Designing a minibinder for a helical site on a PIN family protein

The chemical problem at this site was that greasy and polar groups sit side by side. Leucine, isoleucine and phenylalanine share two helical stretches with charged and hydrogen-bonding residues, and covering a polar group without giving it a partner generally costs energy. The target was a putative PIN family toxin component of a toxin-antitoxin system, from an unclassified member of the Parcubacteria group.

Target sequence: MRVVFDTNILISALLFKGKLEILHHFIKQGICVPCFTLSTLDEFKDVISRDKFKENLDEYGYNPDDVVKSIQNKGLIYTEQEIEKVIHQDPKDDKFLACAVVSQACFIVSGDKHLLDLKSYNNILIVSPSEFLQKIRI

Starting minibinder, 90 residues: SLEDDNLSPEERKKILRKKFKEIMKENKETLGMTEEEIEDFSKKNMKYMLLYYEDAVEDFEEKSLKEQMKIVEEYGLSVIRILLKAVRNQ

Structure prediction before any mutation:
């Protein structure tokens, strides 16, 4: 299924042992296909390159570019689509809404309160990681 | 401890692993699995069956073994189906 992950959720799933490892496994197995635009991918590349993740990356023997290449190979990159930015108020989060619309994602998976408070956007559910895992249970 | 029926985290995991195998054996025809396939699938996927609950269920590791077993009994077949479908490339 196509899924938009916010940047912090995706980093947690990919880099932190014992934290959302099941999402990493679902991505590797093709159960989840992570969807990006250039702007969401650029945010991921910027954040994963920060010094605070260096120890986690070193544990795997990776540099940030290795992780970016790996996730690009498992995901899909879509053309940027503009949306009305006053769905709520935080413009920095609008890129994930835009990505979900253009990719026709099944879910937006986020830990961000501003995104979660929307509940849905264009009939695309916005859920926490635990809510996501519970909803795909069948 | 001799005061309580205490189990180490590893002993709890062993009991939960056994429960997942029992669920697969009880449902092997519905799952389309042989006993050999159940053993192979368990060897490769038991880690992920347990990780699912740690992430899907709030405070799963803090729950009593009785509560953990009830959750696994109720939802374990769903988790097995998700992982099995991925292995079969559906």
């Amino acid at each position: 299924m196509r899924v938009v992950f916010d940047t912090n959720i995706l980093i947690s799933a990919l880099l932190f042992k014992g934290k959302l490892e099941i999402l990493h496994h679902f991505i590797k197995q093709g159960i989840c296909v992570p969807c990006f635009t250039l702007s969401t991918l650029d945010e991921f590349k910027d954040v994963i390159s920060r010094d605070k993740f260096k120890e986690n990356l070193d544990e795997y023997g990776y540099n940030p570019d290795d992780v970016v290449k790996s996730i690009q190979n498992k995901g899909l990159i879509y053309t940027e689509q503009e949306i009305e930015k006053v769905i709520h108020q935080d413009p920095k989060d609008d890129k994930f809404l835009a990505c979900a619309v253009v990719s026709q994602a099944c879910f937006i998976v986020s830990g961000d309160k501003h995104l979660l408070d929307l509940k849905s956007y264009n009939n695309i559910l916005i859920v926490s990681p635990s809510e996501f895992l519970q909803k795909i249970r069948i | 401890s001799l005061e309580d029926d205490n189990l180490s985290p590893e002993e709890r995991k062993k009991i939960l692993r056994k429960k997942f195998k029992e669920i697969m054996k009880e449902n092997k025809e519905t799952l389309g699995m042989t006993e050999e396939e159940i053993e192979d699938f368990s060897k490769k996927n038991m880690k992920y069956m347990l990780l699912y609950y740690e992430d899907a269920v709030e405070d799963f590791e803090e729950k009593s073994l009785k509560e953990q077993m009830k959750i696994v009994e109720e939802y374990g077949l769903s988790v097995i189906r998700i992982l099995l479908k991925a292995v079969r490339n559906q």

The binder met the target with its second and third helices. Each design made one replacement in the incumbent, meaning the best design up to that point. All structures and outcomes here were computed, and none was checked by experiment.

1. The model suggested that Y52H severely hindered recognition of the target. In binder helix 2, Tyr52 had rested against target Ile22 and Leu133 and hydrogen-bonded to the Leu133 backbone. The variant had no reliable bound pose, perhaps because the shorter, more polar histidine could not do both jobs.

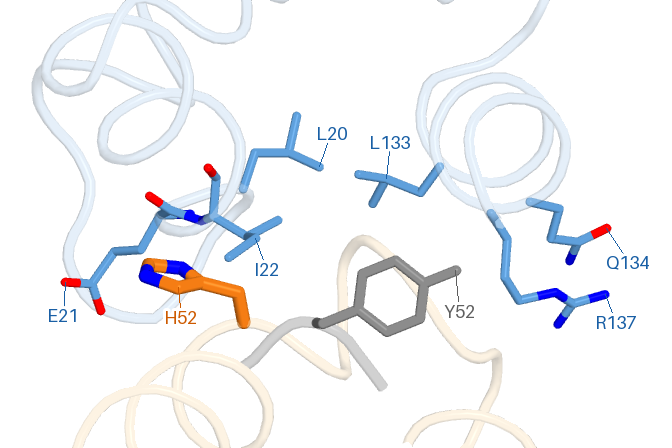
Y52H laid onto the earlier pose near target Ile22, Leu133 and Arg137, with the old side chain gray, the new one orange and target residues blue. Dashes in these pictures mark polar contacts in a single prediction; the description keeps to bonds found in a majority of the models.

2. The binder was altered by K47H, and its predicted grip loosened sharply. Lys47, in helix 2, had formed a salt bridge with target Glu21. Histidine is shorter and mostly uncharged at neutral pH, which may be why no convincing complex emerged.

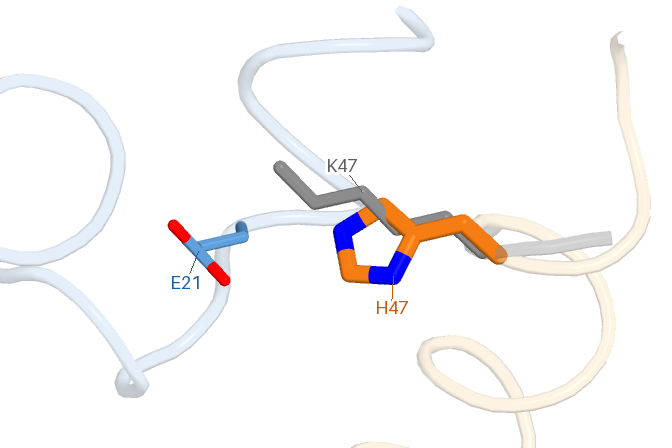
K47H beside target Glu21.

3. Compared with the starting design, D55L produced tighter predicted binding and became the incumbent. Asp55 in helix 2 had touched target Leu20 and Ile22. Leucine contacted target Lys19, Leu20, Pro129, Ser130 and Leu133, with a backbone hydrogen bond to Ser130. Binder Glu54 also gained contact with target Lys19 and binder Glu61 formed a salt bridge to it, while binder Leu51 lost its packing against target Glu21. Leucine's shape probably suited this largely nonpolar spot between the two target stretches.

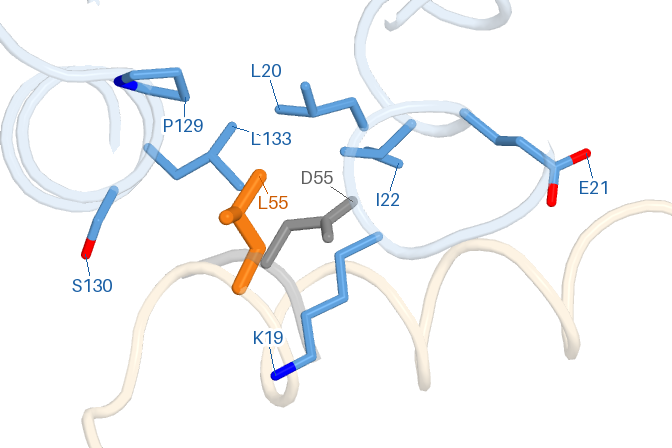
D55L among target Lys19, Leu20, Pro129, Ser130 and Leu133.

4. The A56R variant showed greatly reduced binding in the model. Ala56 of helix 2 had sat against target Leu133, its backbone hydrogen-bonded to target Ser130 and Gln134. The variant could not be placed with confidence, and so close an approach likely left no room for arginine.

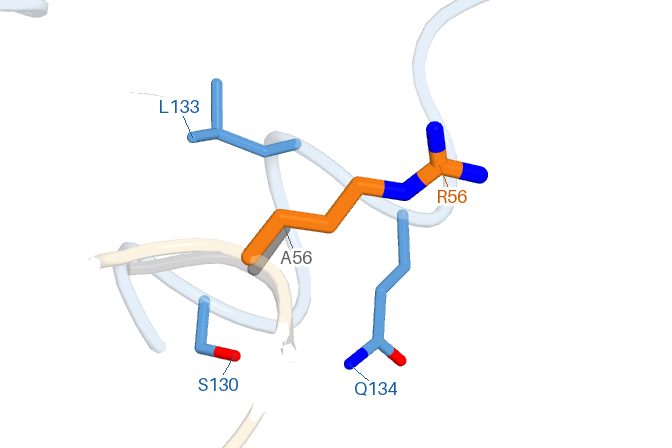
A56R near target Ser130, Leu133 and Gln134.

5. With E54N, the binder was predicted to associate far less readily than the incumbent. Glu54 in helix 2 had engaged target Lys19 through packing and a backbone hydrogen bond. Asparagine gave no dependable pose. It has the same backbone, so the lost length or negative charge beside the lysine was the likelier cause.

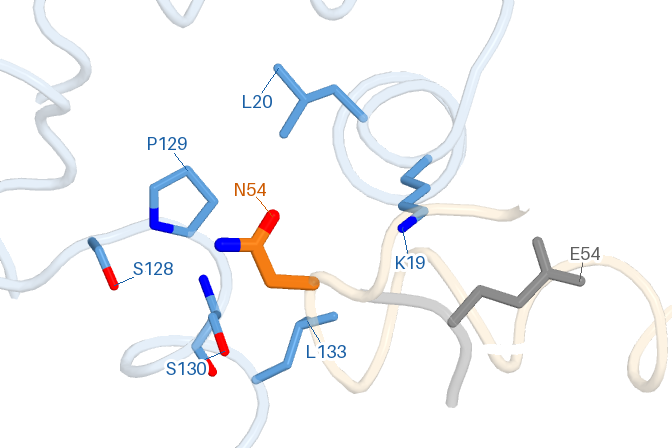
E54N laid onto the earlier pose, near target Lys19, Leu20 and Pro129.

6. Engineered into the incumbent, L51I loosened computed binding. Leu51 in helix 2 had only grazed the target, whereas isoleucine packed against target Lys19 and Ile22. Binder Tyr48 and Ala86 gained contacts with target Glu21 and Gln29, respectively, but binder Leu55 lost target Leu20. More contact did not help, possibly because a beta-branched residue sits less comfortably in a helix.

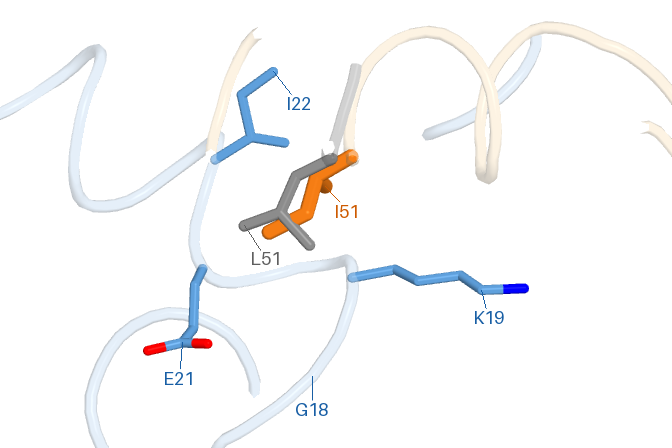
L51I with target Gly18, Lys19, Glu21 and Ile22.

7. According to the model, L83Q badly hindered recognition. Leu83 in binder helix 3 had leaned on target Phe26, and with glutamine the binding mode became uncertain. A polar amide was presumably a poor partner for that aromatic ring.

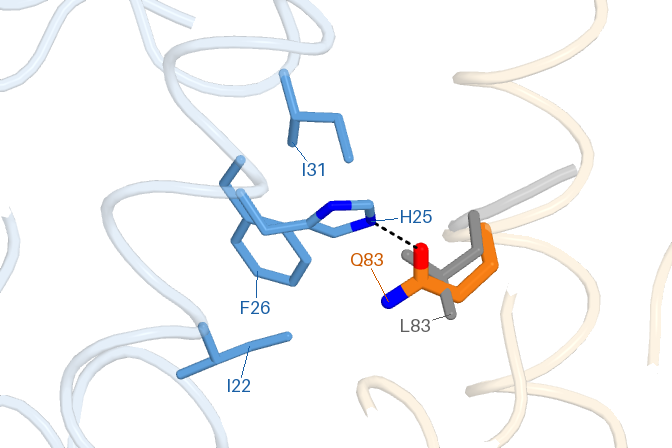
L83Q facing target Ile22, His25, Phe26 and Ile31.

8. The L55Q replacement loosened the binder's predicted grip. Glutamine kept much of leucine's footprint and added target Ile22, but no longer packed against target Pro129 or Ser130. Binder Ser78 also lost its hydrogen bond to the backbone of target Ile138, and binder Ile82 lost target Phe26. A poorer fit in helix 2 may thus have unsettled helix 3.

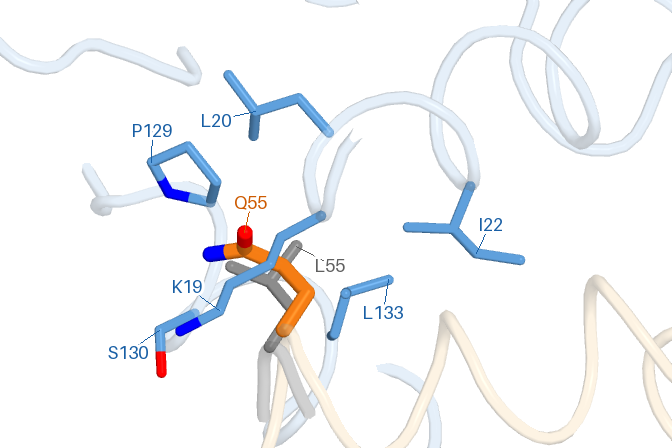
L55Q among target Lys19, Leu20, Ile22, Pro129 and Leu133.

9. Relative to the incumbent, N45H produced tighter modelled binding, and it was carried forward with D55L. Asn45 in helix 2 had scarcely reached target His25. Histidine hydrogen-bonded to that residue and lay against target Gln29, while binder Tyr48 gained contact with target Glu21. The ring seemed to supply the reach needed at this polar edge.

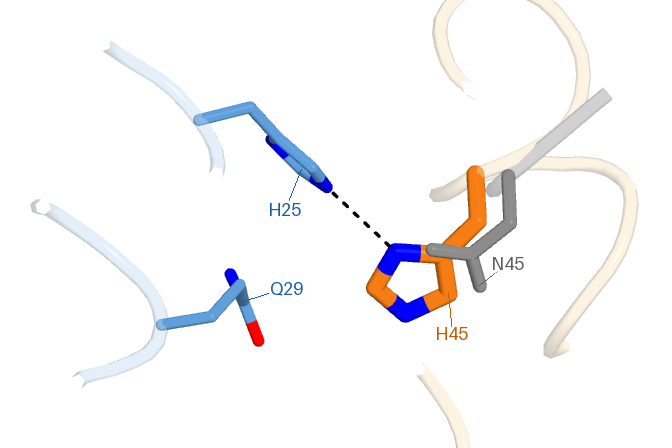
N45H beside target His25 and Gln29.

10. The S78E variant showed much weaker predicted binding. Ser78 in helix 3 had touched target Arg137 and hydrogen-bonded to the backbone of target Ile138. Glutamate still touched the arginine, but made no salt bridge and lost the hydrogen bond. Binder Tyr48 and Ile82 also parted from target Glu21 and Ile136, respectively. A close fit apparently mattered more than an opposite charge.

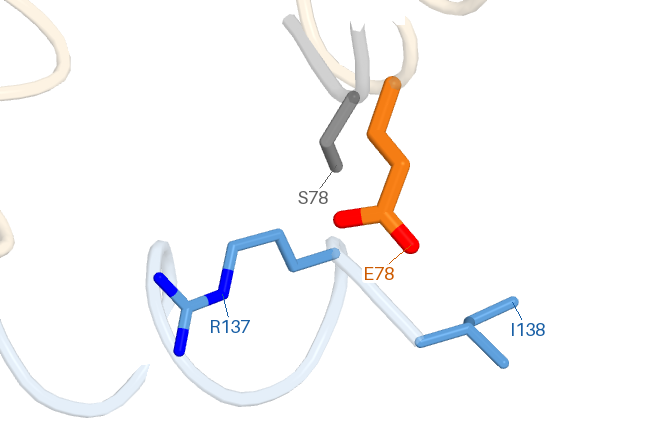
S78E beside target Arg137 and Ile138.

11. The model indicated that L83G strongly impaired recognition. Glycine removed the side chain that had met target Phe26, and no trustworthy complex was found. It probably left a gap and may also have destabilized binder helix 3.

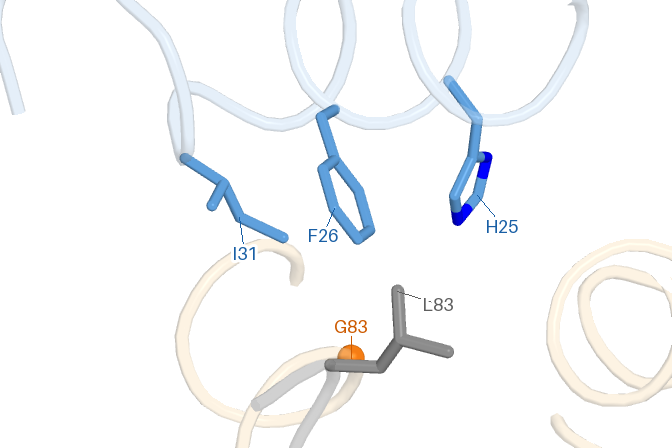
L83G near target His25, Phe26 and Ile31.

12. Altered by Y48K, the binder had a far looser computed grip. Tyr48 in helix 2 had spread across target Glu21, Ile22 and His25. Lysine offered a charge complementary to Glu21 yet yielded no credible pose, suggesting that the broad ring was what counted.

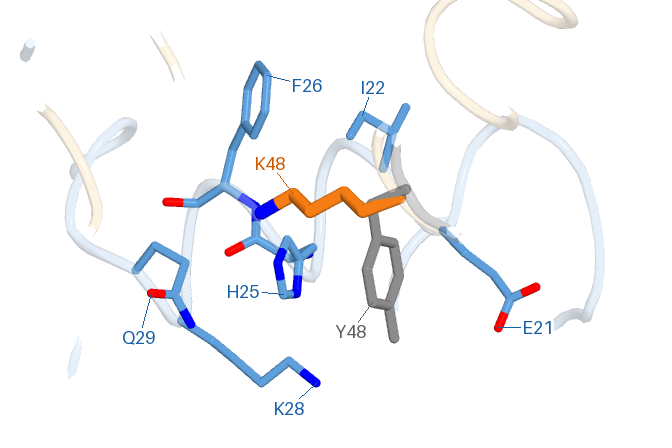
Y48K laid onto the earlier pose, near target Glu21, Ile22 and His25.

13. Set against the incumbent, A56W produced far looser predicted binding. Binder Ala56 had fitted against target Leu133 with its backbone bonded to target Gln134. As with arginine, the model could not settle on a complex, consistent with a space too tight for bulky side chains, charged or aromatic.

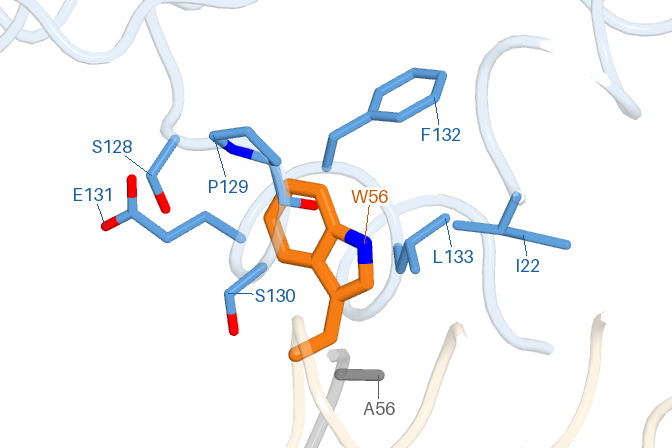
A56W laid onto the earlier pose, near target Pro129, Ser130 and Leu133.

14. The L55M variant showed sharply reduced computed binding. Methionine retained nearly all of leucine's contacts, losing only the packing against target Ser130, while binder Ile82 lost target Ile136. These small changes did not explain so large a drop.

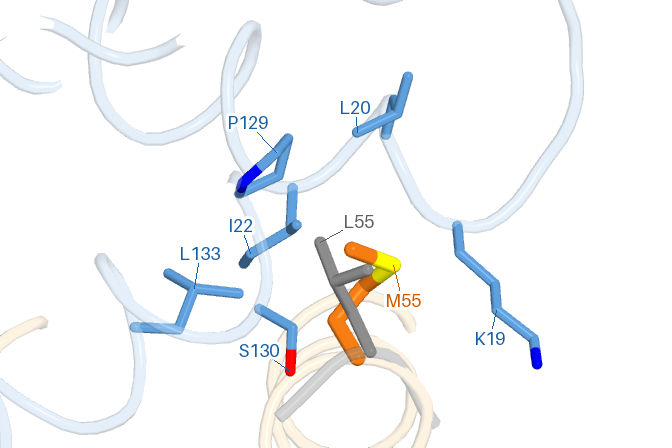
L55M among target Lys19, Leu20, Pro129, Ser130 and Leu133.

15. Carrying L55W, the binder was expected to associate much less readily. Leucine had nestled between target Lys19, Leu20, Pro129 and Leu133, whereas tryptophan left the pose unresolved and was probably too large. Together with methionine, it suggested that hydrophobicity was not enough without the appropriate shape.

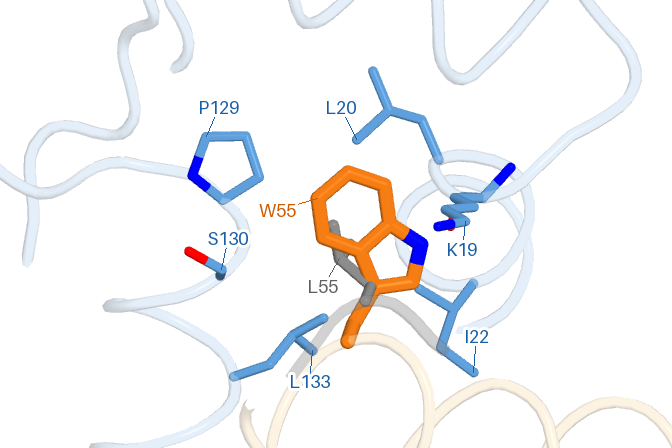
L55W with target Lys19, Leu20, Pro129 and Leu133.

16. Built into the incumbent, L83W greatly loosened predicted binding. Binder Leu83 had contacted target Phe26, but the tryptophan variant had no well-defined placement. Its fused rings may have exceeded the available space.

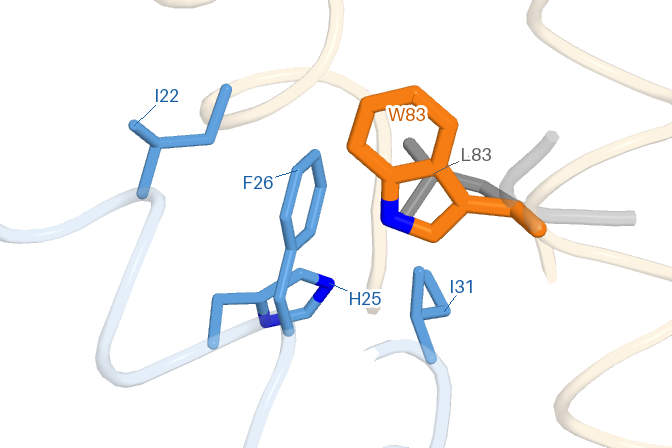
L83W facing target Ile22, His25, Phe26 and Ile31.

17. The model suggested that Y48R seriously hindered recognition. The tyrosine's contacts with target Glu21, Ile22 and His25 gave way to an uncertain complex. Like lysine, arginine seemed a poor stand-in for an aromatic ring on this partly nonpolar surface.

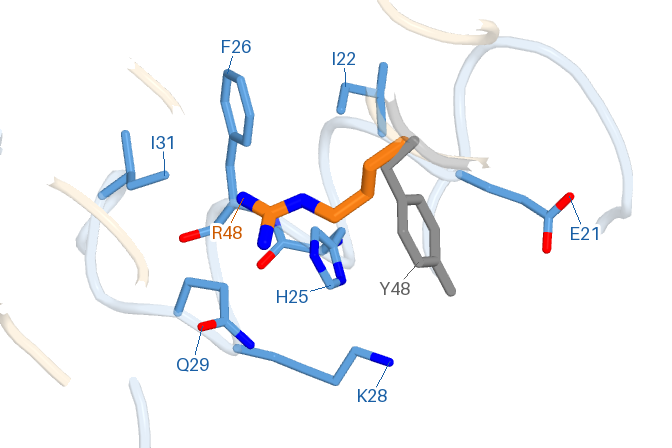
Y48R laid onto the earlier pose, near target Glu21, Ile22, His25 and Phe26.

18. The binder was altered by L83F, which tightened its predicted grip and gave a new incumbent. Leucine had packed only against target Phe26, while phenylalanine also reached target Ile22 and His25. Binder Lys44 gained a hydrogen bond to target Gln29, and binder Tyr52 gained packing against target Ile22 and Arg137. In exchange, binder Ile82 lost target Ile31, and binder Ser78 and Gln90 lost hydrogen bonds to the backbones of target Ile138 and Gln29, respectively. A single nonpolar ring plausibly filled the space without crowding it.

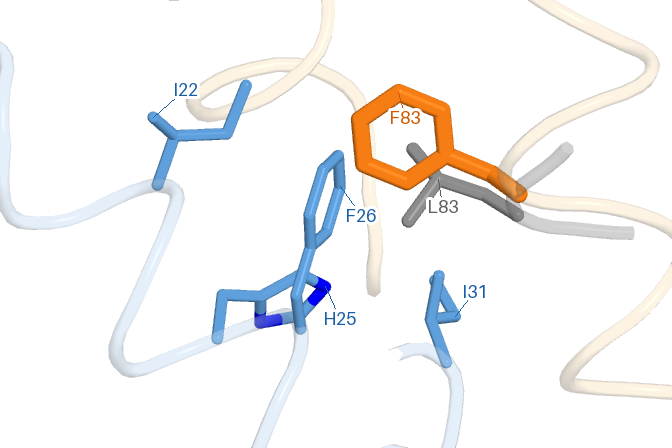
L83F among target Ile22, His25, Phe26 and Ile31.

The best design overall was D55L/N45H/L83F. It was predicted to bind far better than the start, and its interface was modelled with confidence.

Final sequence: SLEDDNLSPEERKKILRKKFKEIMKENKETLGMTEEEIEDFSKKHMKYMLLYYELAVEDFEEKSLKEQMKIVEEYGLSVIRIFLKAVRNQ

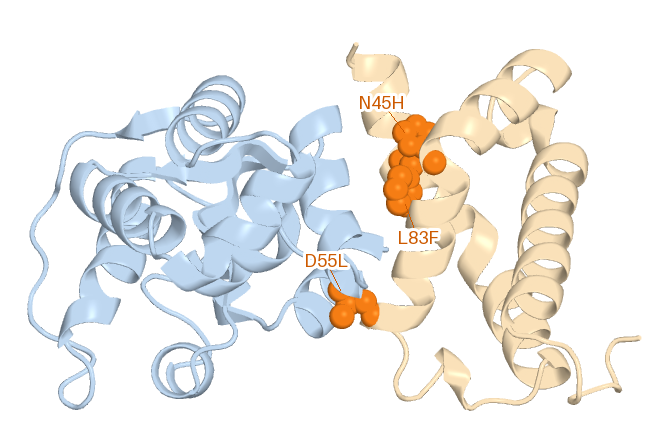
The whole final complex, with the target pale blue, the binder pale orange and the D55L/N45H/L83F side chains as orange spheres.

For this target, the predictions favored a closely fitted nonpolar core. On binder helix 2, that meant leucine at 55 against target Lys19, Pro129 and Leu133, a small alanine at 56, and tyrosines at 48 and 52, both touching target Ile22. On helix 3, it meant phenylalanine at 83 against target Ile22, His25 and Phe26, with binder Ile82 packed alongside.

Around that core, they favored polar side chains of suitable reach: binder His45 for target His25, binder Lys47 for target Glu21, binder Glu54 for target Lys19, and binder Ser78 for target Arg137. They argued against bulk at 56, positive charges at 48, histidine at 47 or 52, isoleucine at 51, asparagine at 54 and glutamate at 78. At 55 and 83, both size and chemistry appeared to matter: glutamine and tryptophan were disfavored at both, as were methionine at 55 and glycine at 83.